# A nanobody on the face of a four-helix bundle

The starting design is a 115-residue nanobody set against the helices of a four-helix bundle protein from Candidatus Uhrbacteria. Every structure and effect described here is predicted, and none rests on a binding measurement.

Target sequence: MFDFEKLVAYQKAKEVNQKIQKILIDKKINAFLRDQLYRASVSMVINIAEGTGKLSKQDRKNFYVISRGSVFECASLLELICDENIITNKELVNLKSNLEEVSRLLSGLINSFTK

Starting nanobody, numbered sequentially: QVQLQESGGGLVQPGGSLRLSCAASGSTSSILYEGWYRQPPGKQREWVATILVAGSTVYADSVKGRFAISRDNAKNTVYLQMNDLKPEDTAVYYCNAQTIYGLSWGQGTQVTVSS

In CDR1, the backbones of S29 and I31 hydrogen-bond to target R39, L32 rests against it, and Y33 meets target N47 and I66. CDR2 gathers around target E73, which hydrogen-bonds to the backbone of binder residues 53 to 56. Nearby, binder T50 and V58 lie on target I66 and V65. Framework W47 touches target N62, and Q98 of CDR3 touches target I46.

## CDR2 and the edge of CDR1

Given S to R at position 30 and L to F at position 52, the first mutant is expected to fall far short of the parent sequence in binding. Binder S30 only grazes target R39, while L52 lies against G69 and E73. The mutant has no reliable pose. A ring may crowd the helix, or the new arginine may repel R39, but the two changes cannot be separated.

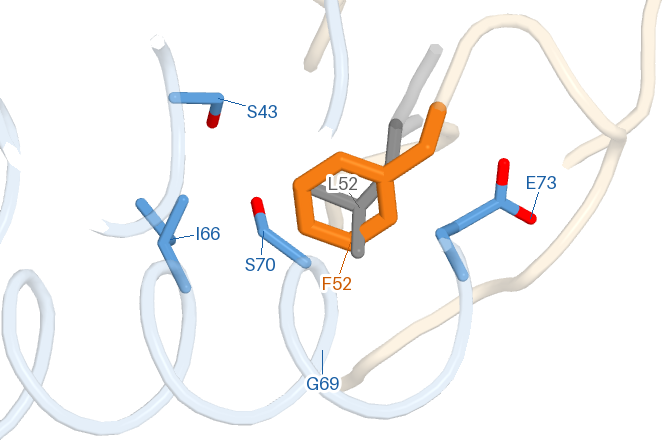
L to F at position 52 beside target I66, G69, S70 and E73, with the old side chain gray, the new one orange and target residues blue. Dashes in these pictures mark polar contacts in a single prediction; the text counts only contacts that most of the models share.

With S to D at position 56, predicted binding deteriorates sharply. Binder S56 hydrogen-bonds to target E73 through both backbone and side chain, and no dependable pose emerges with aspartate. Replacing a hydroxyl donor with a carboxylate probably turns that attraction into repulsion.

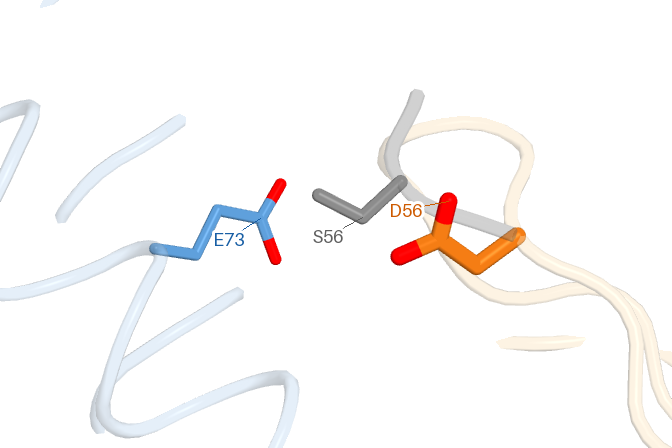
S to D at position 56, with target E73.

## Around target E50 and R39

Should Q to R at position 98 be adopted, the target is predicted to be held more tightly. Glutamine rests on target I46, whereas the longer, positively charged arginine forms a salt bridge with E50. Binder D61 also pairs with target K61, although binder V53 loses its packing on Q36 and its bond to E73. The new charge pairs plausibly outweigh those losses, and this mutant becomes the parent sequence.

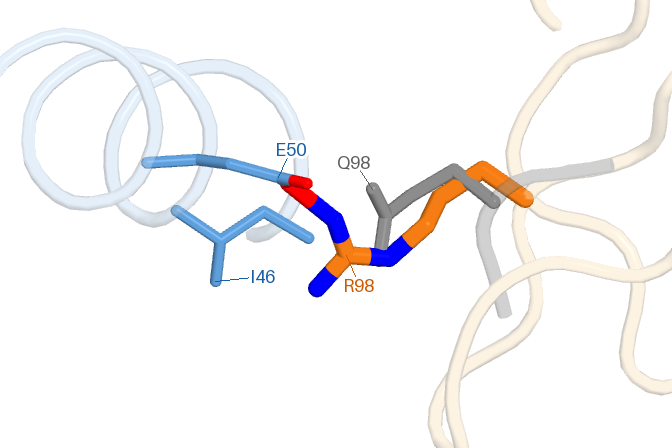
Q to R at position 98, with target I46 and E50.

The next change, V to A at position 53, helps computed binding. Valine presses on target R39 and A40. Alanine gives up A40 but keeps R39 and a backbone bond to Q36, and it restores the backbone bond to E73. Binder W47, A54 and R98 gain contact with target I66, L77 and I46 respectively, suggesting that a smaller side chain lets the nanobody settle closer. A53 is carried forward.

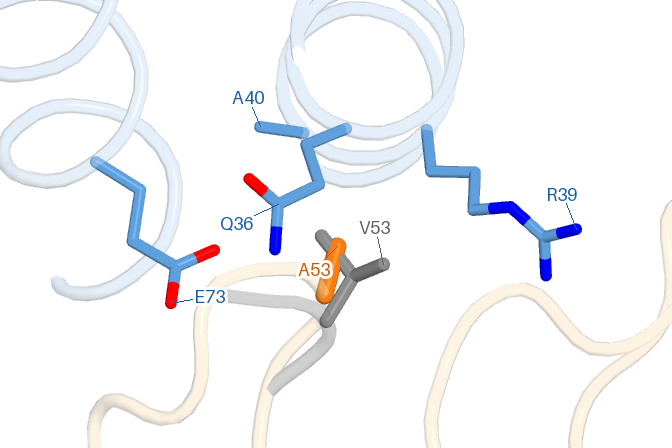
V to A at position 53, with target Q36, R39, A40 and E73.

## The CDR2 loop and its flanking strands

What T to R at position 50 and A to Q at position 53 do to predicted binding is weaken it greatly. Binder T50 sits on target I66, and A53 fits beside R39. The mutant cannot be placed with confidence. Both replacements put long polar side chains where short ones sit, so either could obstruct the fit.

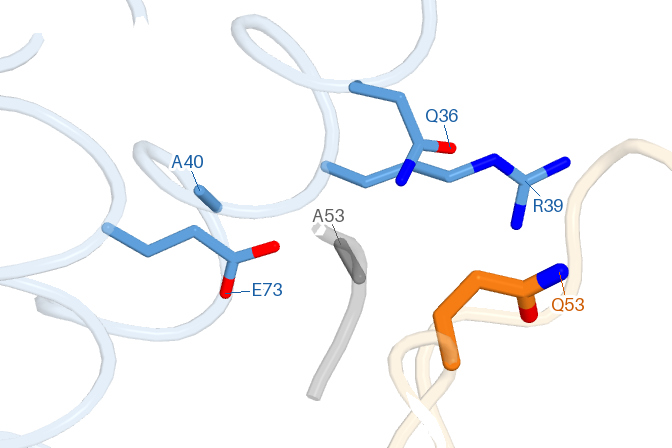
A to Q at position 53, with target Q36, R39, A40 and E73.

Relative to the parent sequence, L to E at position 52 and L to F at position 103 make a far poorer binder in the model. Binder L103 hardly reaches target E50, but L52 lies directly on G69 and E73. No convincing pose remains. A carboxylate beside E73 is the likelier cause, though this pair does not isolate it.

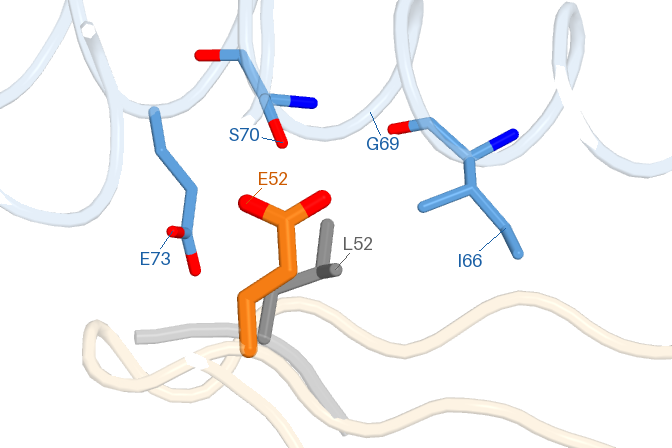
L to E at position 52, laid onto the earlier design's pose, with target I66, G69, S70 and E73.

Given T to I at position 50 and S to Q at position 56, the mutant is expected to bind much less well than the parent sequence. Its position on the target becomes uncertain. Isoleucine might suit target I66 chemically but takes more room than threonine, and glutamine may be too long to reproduce serine's bond to E73.

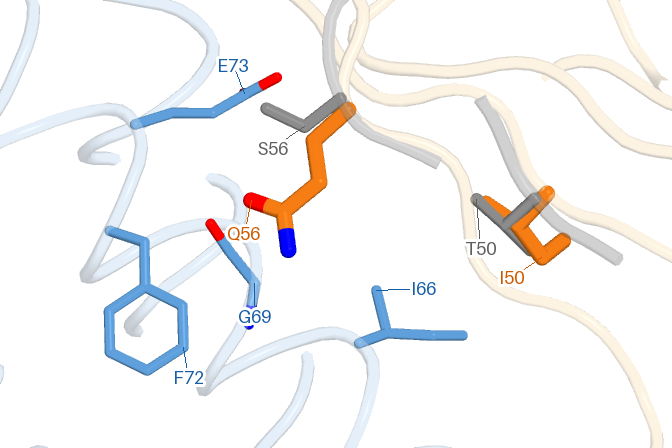
S to Q at position 56 and T to I at position 50, with target I66, G69, F72 and E73.

For V to W at position 58, modelled binding drops steeply. Valine nestles against target V65 and I66, while tryptophan lies on G69 and F72 instead. Binder W47 loses target I66, and the salt bridge from binder D61 to target K61 disappears. The large ring seems to find new contacts at the cost of the surrounding fit.

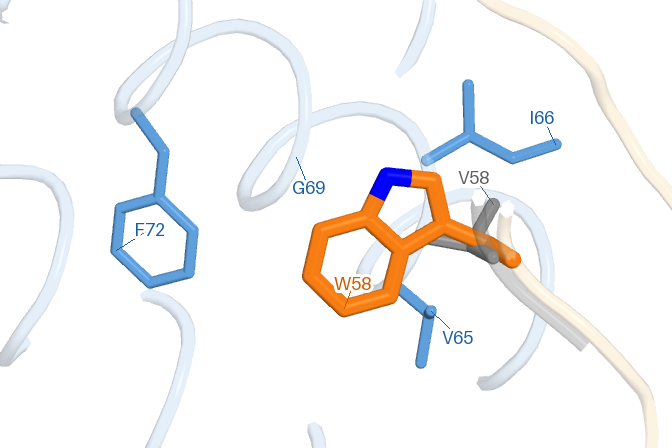
V to W at position 58, with target V65, I66, G69 and F72.

If L to R at position 52 and A to N at position 54 are adopted, the expected hold on the target is far weaker. Binder L52 covers target G69 and E73, and A54 touches E73 and L77. Arginine could in principle pair with E73, yet no trustworthy pose results. Either larger, more polar side chain may disrupt the close packing.

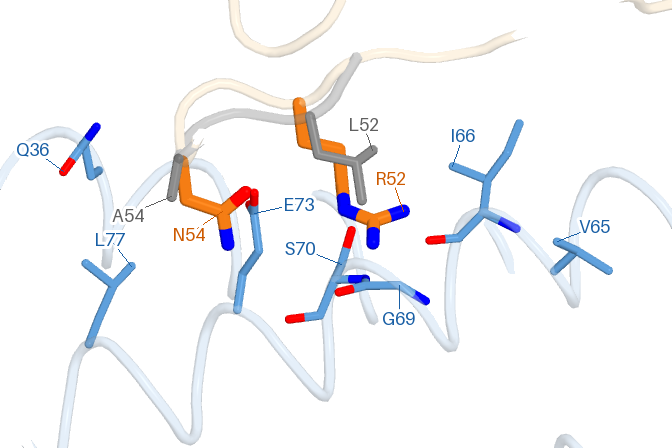
L to R at position 52 and A to N at position 54, laid onto the earlier design's pose, with target Q36, G69, E73 and L77.

## Across the three loops

Together, G to A at position 55 and L to F at position 103 help predicted binding. Binder A55 keeps glycine's backbone bond to target E73 and may stiffen the turn. F103 reaches target F63, an aromatic contact that leucine, only brushing E50, does not make. Neither change can be credited alone, and both enter the parent sequence.

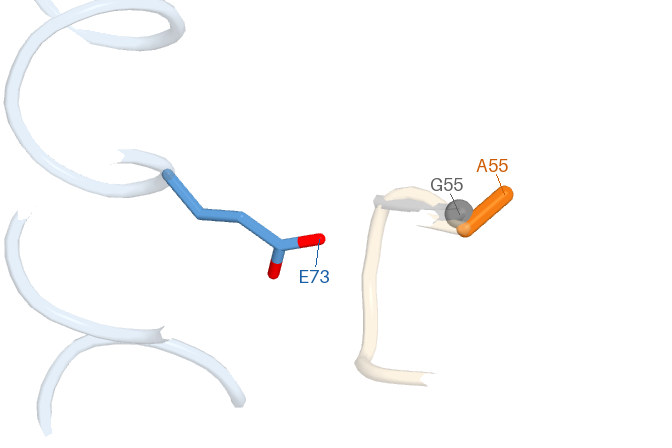
G to A at position 55, with target E73.

The computed effect of L to E at position 52 with A to I at position 54 is a severe weakening of binding. Both original residues lie against target E73, and the mutant finds no well-defined pose. Glutamate again brings like charges together, while a branched isoleucine may crowd the turn.

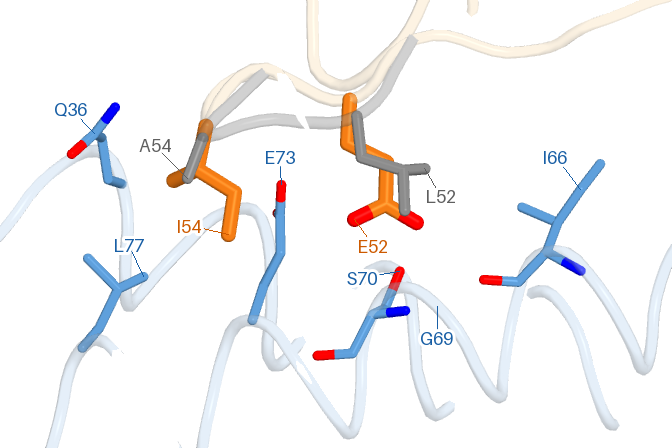
L to E at position 52 and A to I at position 54, laid onto the earlier design's pose, with target Q36, G69, E73 and L77.

Changing T to V at position 28 makes a predicted binder roughly equivalent to the parent sequence. Neither residue makes lasting contact with the target, which probably explains why exchanging a hydroxyl for a methyl matters little. T28 stays.

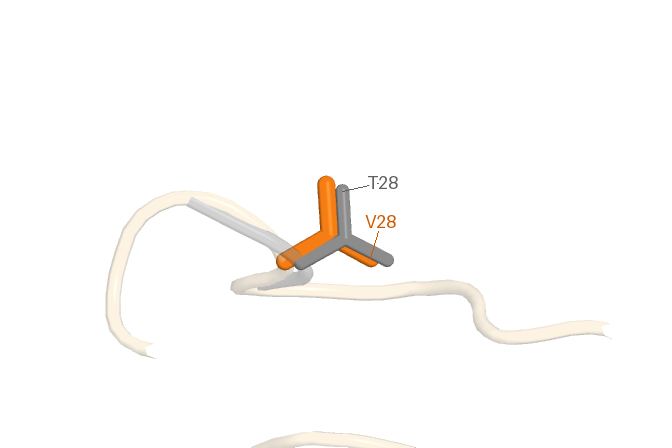
T to V at position 28, with no target residue close enough to be drawn.

Given L to N at position 52 alone, the mutant is expected to fall well below the parent sequence, by a large margin in binding. Leucine's packing on target G69 and E73 gives way to an unresolved pose. Glycine leaves the helix surface exposed, and a nonpolar side chain probably covers it better than an amide that needs hydrogen-bond partners.

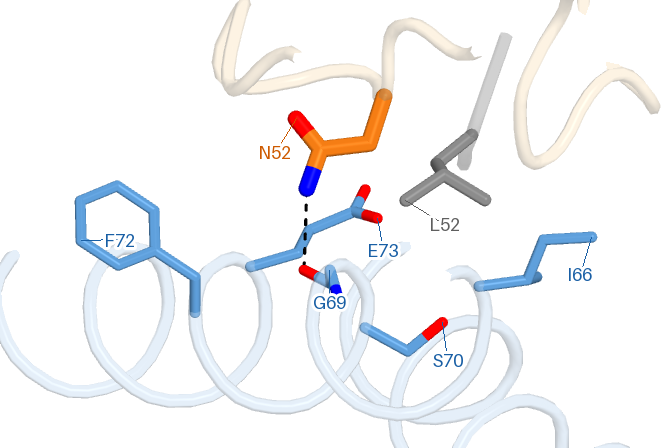
L to N at position 52, with target I66, G69, S70, F72 and E73.

## The surface from target R39 to E73

With Y to R at position 33, predicted binding worsens greatly. Tyrosine lies across target S43, N47 and I66 and hydrogen-bonds to N47. Arginine keeps the N47 contacts and adds a salt bridge to E50, but abandons S43 and I66. Binder L32, R98 and F103 gain some packing, while V58 loses target I66 and D61 loses target K61. The extra charge pair apparently cannot replace the broad ring.

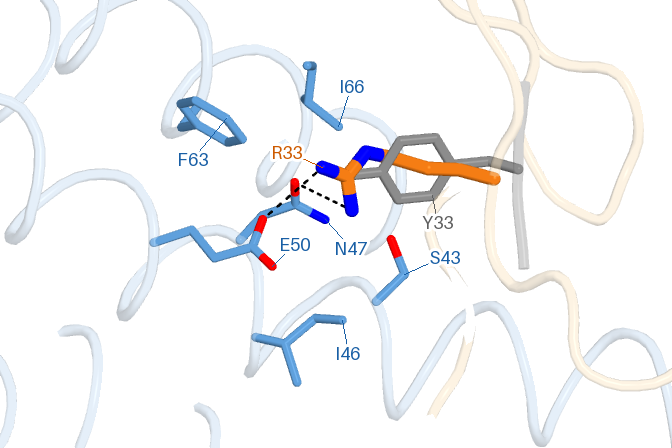
Y to R at position 33, with target S43, N47, E50 and I66.

Should A to I at position 53 be adopted, the modelled grip on the target is much weaker. Isoleucine keeps alanine's contacts with target R39 and E73 and adds Q36 and A40, while binder R98 loses target I46. These contacts alone do not explain so large a decline. Taken with valine and glutamine, the result suggests that bulk here disturbs the seating of the nanobody.

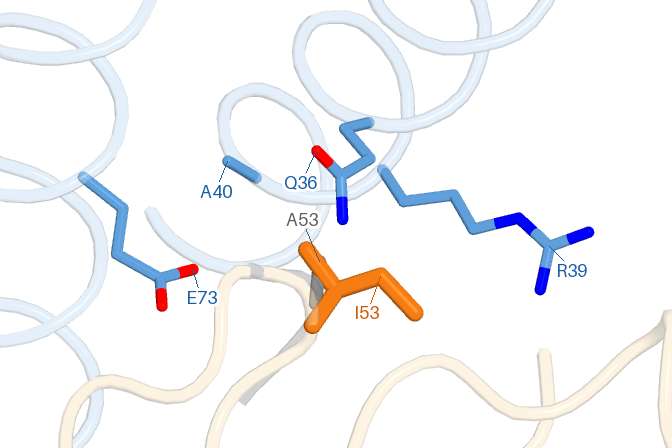
A to I at position 53, with target Q36, R39, A40 and E73.

The pair S to N at position 29 and Y to G at position 33 badly hurts computed binding. Binder N29 retains the backbone bond to target R39, but G33 keeps none of tyrosine's contacts with S43, N47 and I66. Loss of the ring is the probable cause, although it is not tested alone here.

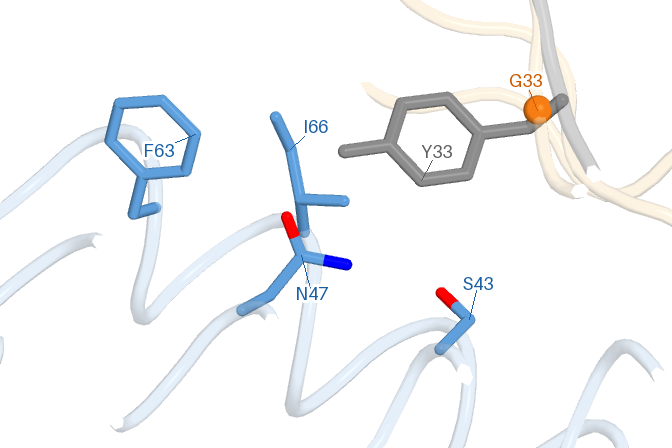
Y to G at position 33, with target S43, N47, F63 and I66.

What L to I at position 52 and R to G at position 98 are predicted to do is greatly loosen binding. No credible pose is found. Isoleucine branches nearer the backbone than leucine and may fit target G69 and E73 poorly, while glycine can neither cover I46 nor pair with E50. Either could be responsible.

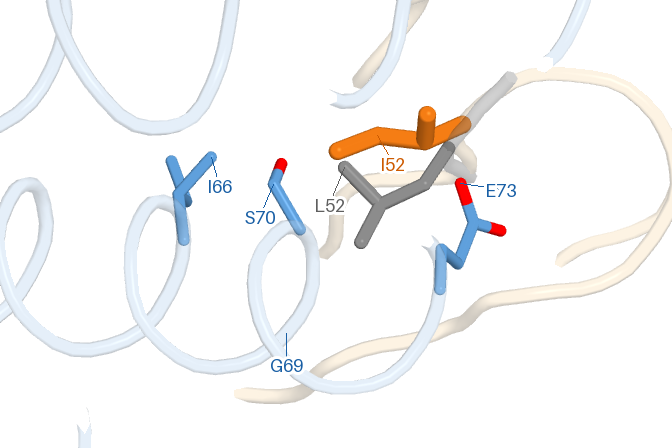
L to I at position 52, laid onto the earlier design's pose, with target I66, G69, S70 and E73.

Relative to the parent sequence, I to S at position 31 gives about the same predicted binding. Both residues hydrogen-bond to target R39 through the backbone, so the side chain appears to matter little. I31 is retained.

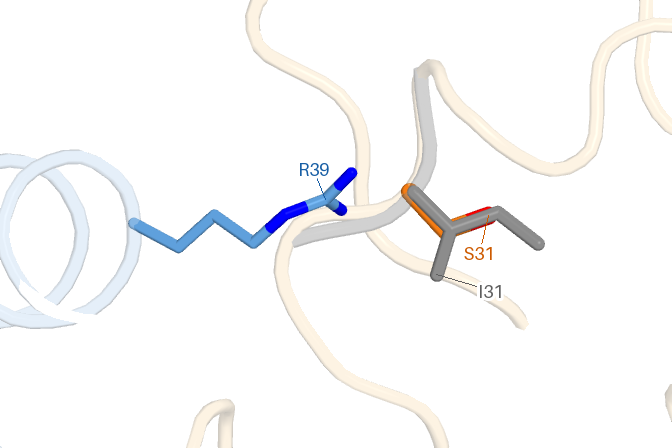
I to S at position 31, with target R39.

## What the target asks of a binder

The best design carries V to A at position 53, G to A at position 55, Q to R at position 98 and L to F at position 103. It has a confidently modelled interface and is predicted to bind far better than the starting design.

Final sequence: QVQLQESGGGLVQPGGSLRLSCAASGSTSSILYEGWYRQPPGKQREWVATILAAASTVYADSVKGRFAISRDNAKNTVYLQMNDLKPEDTAVYYCNARTIYGFSWGQGTQVTVSS

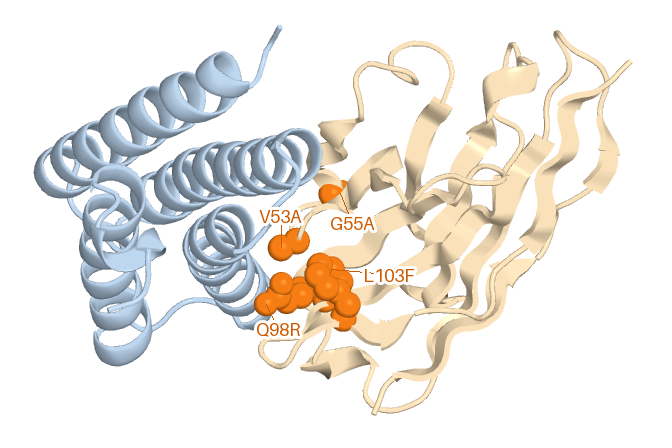
The final complex, with the target pale blue, the binder pale orange and side chains that differ from the start as orange spheres.

The predictions favor a compact CDR2 turn around target E73, with alanine at binder positions 53 to 55 and a serine hydroxyl at 56. They favor leucine at 52 over target G69, since every mutant replacing it fares much worse, though only asparagine is tested alone. Binder Y33 supplies a broad ring and a hydrogen bond at target N47, and the modest side chains of T50 and V58 suit target I66. In CDR3, arginine at 98 complements target E50, and phenylalanine at 103, favored together with A55, meets F63. Binder positions 28 and 31 appear more permissive.

The predictions argue against acidic residues beside target E73, added bulk at binder positions 53 and 58, and removal of the ring at 33. On this surface, new contacts seem useful only when the existing close fit survives them.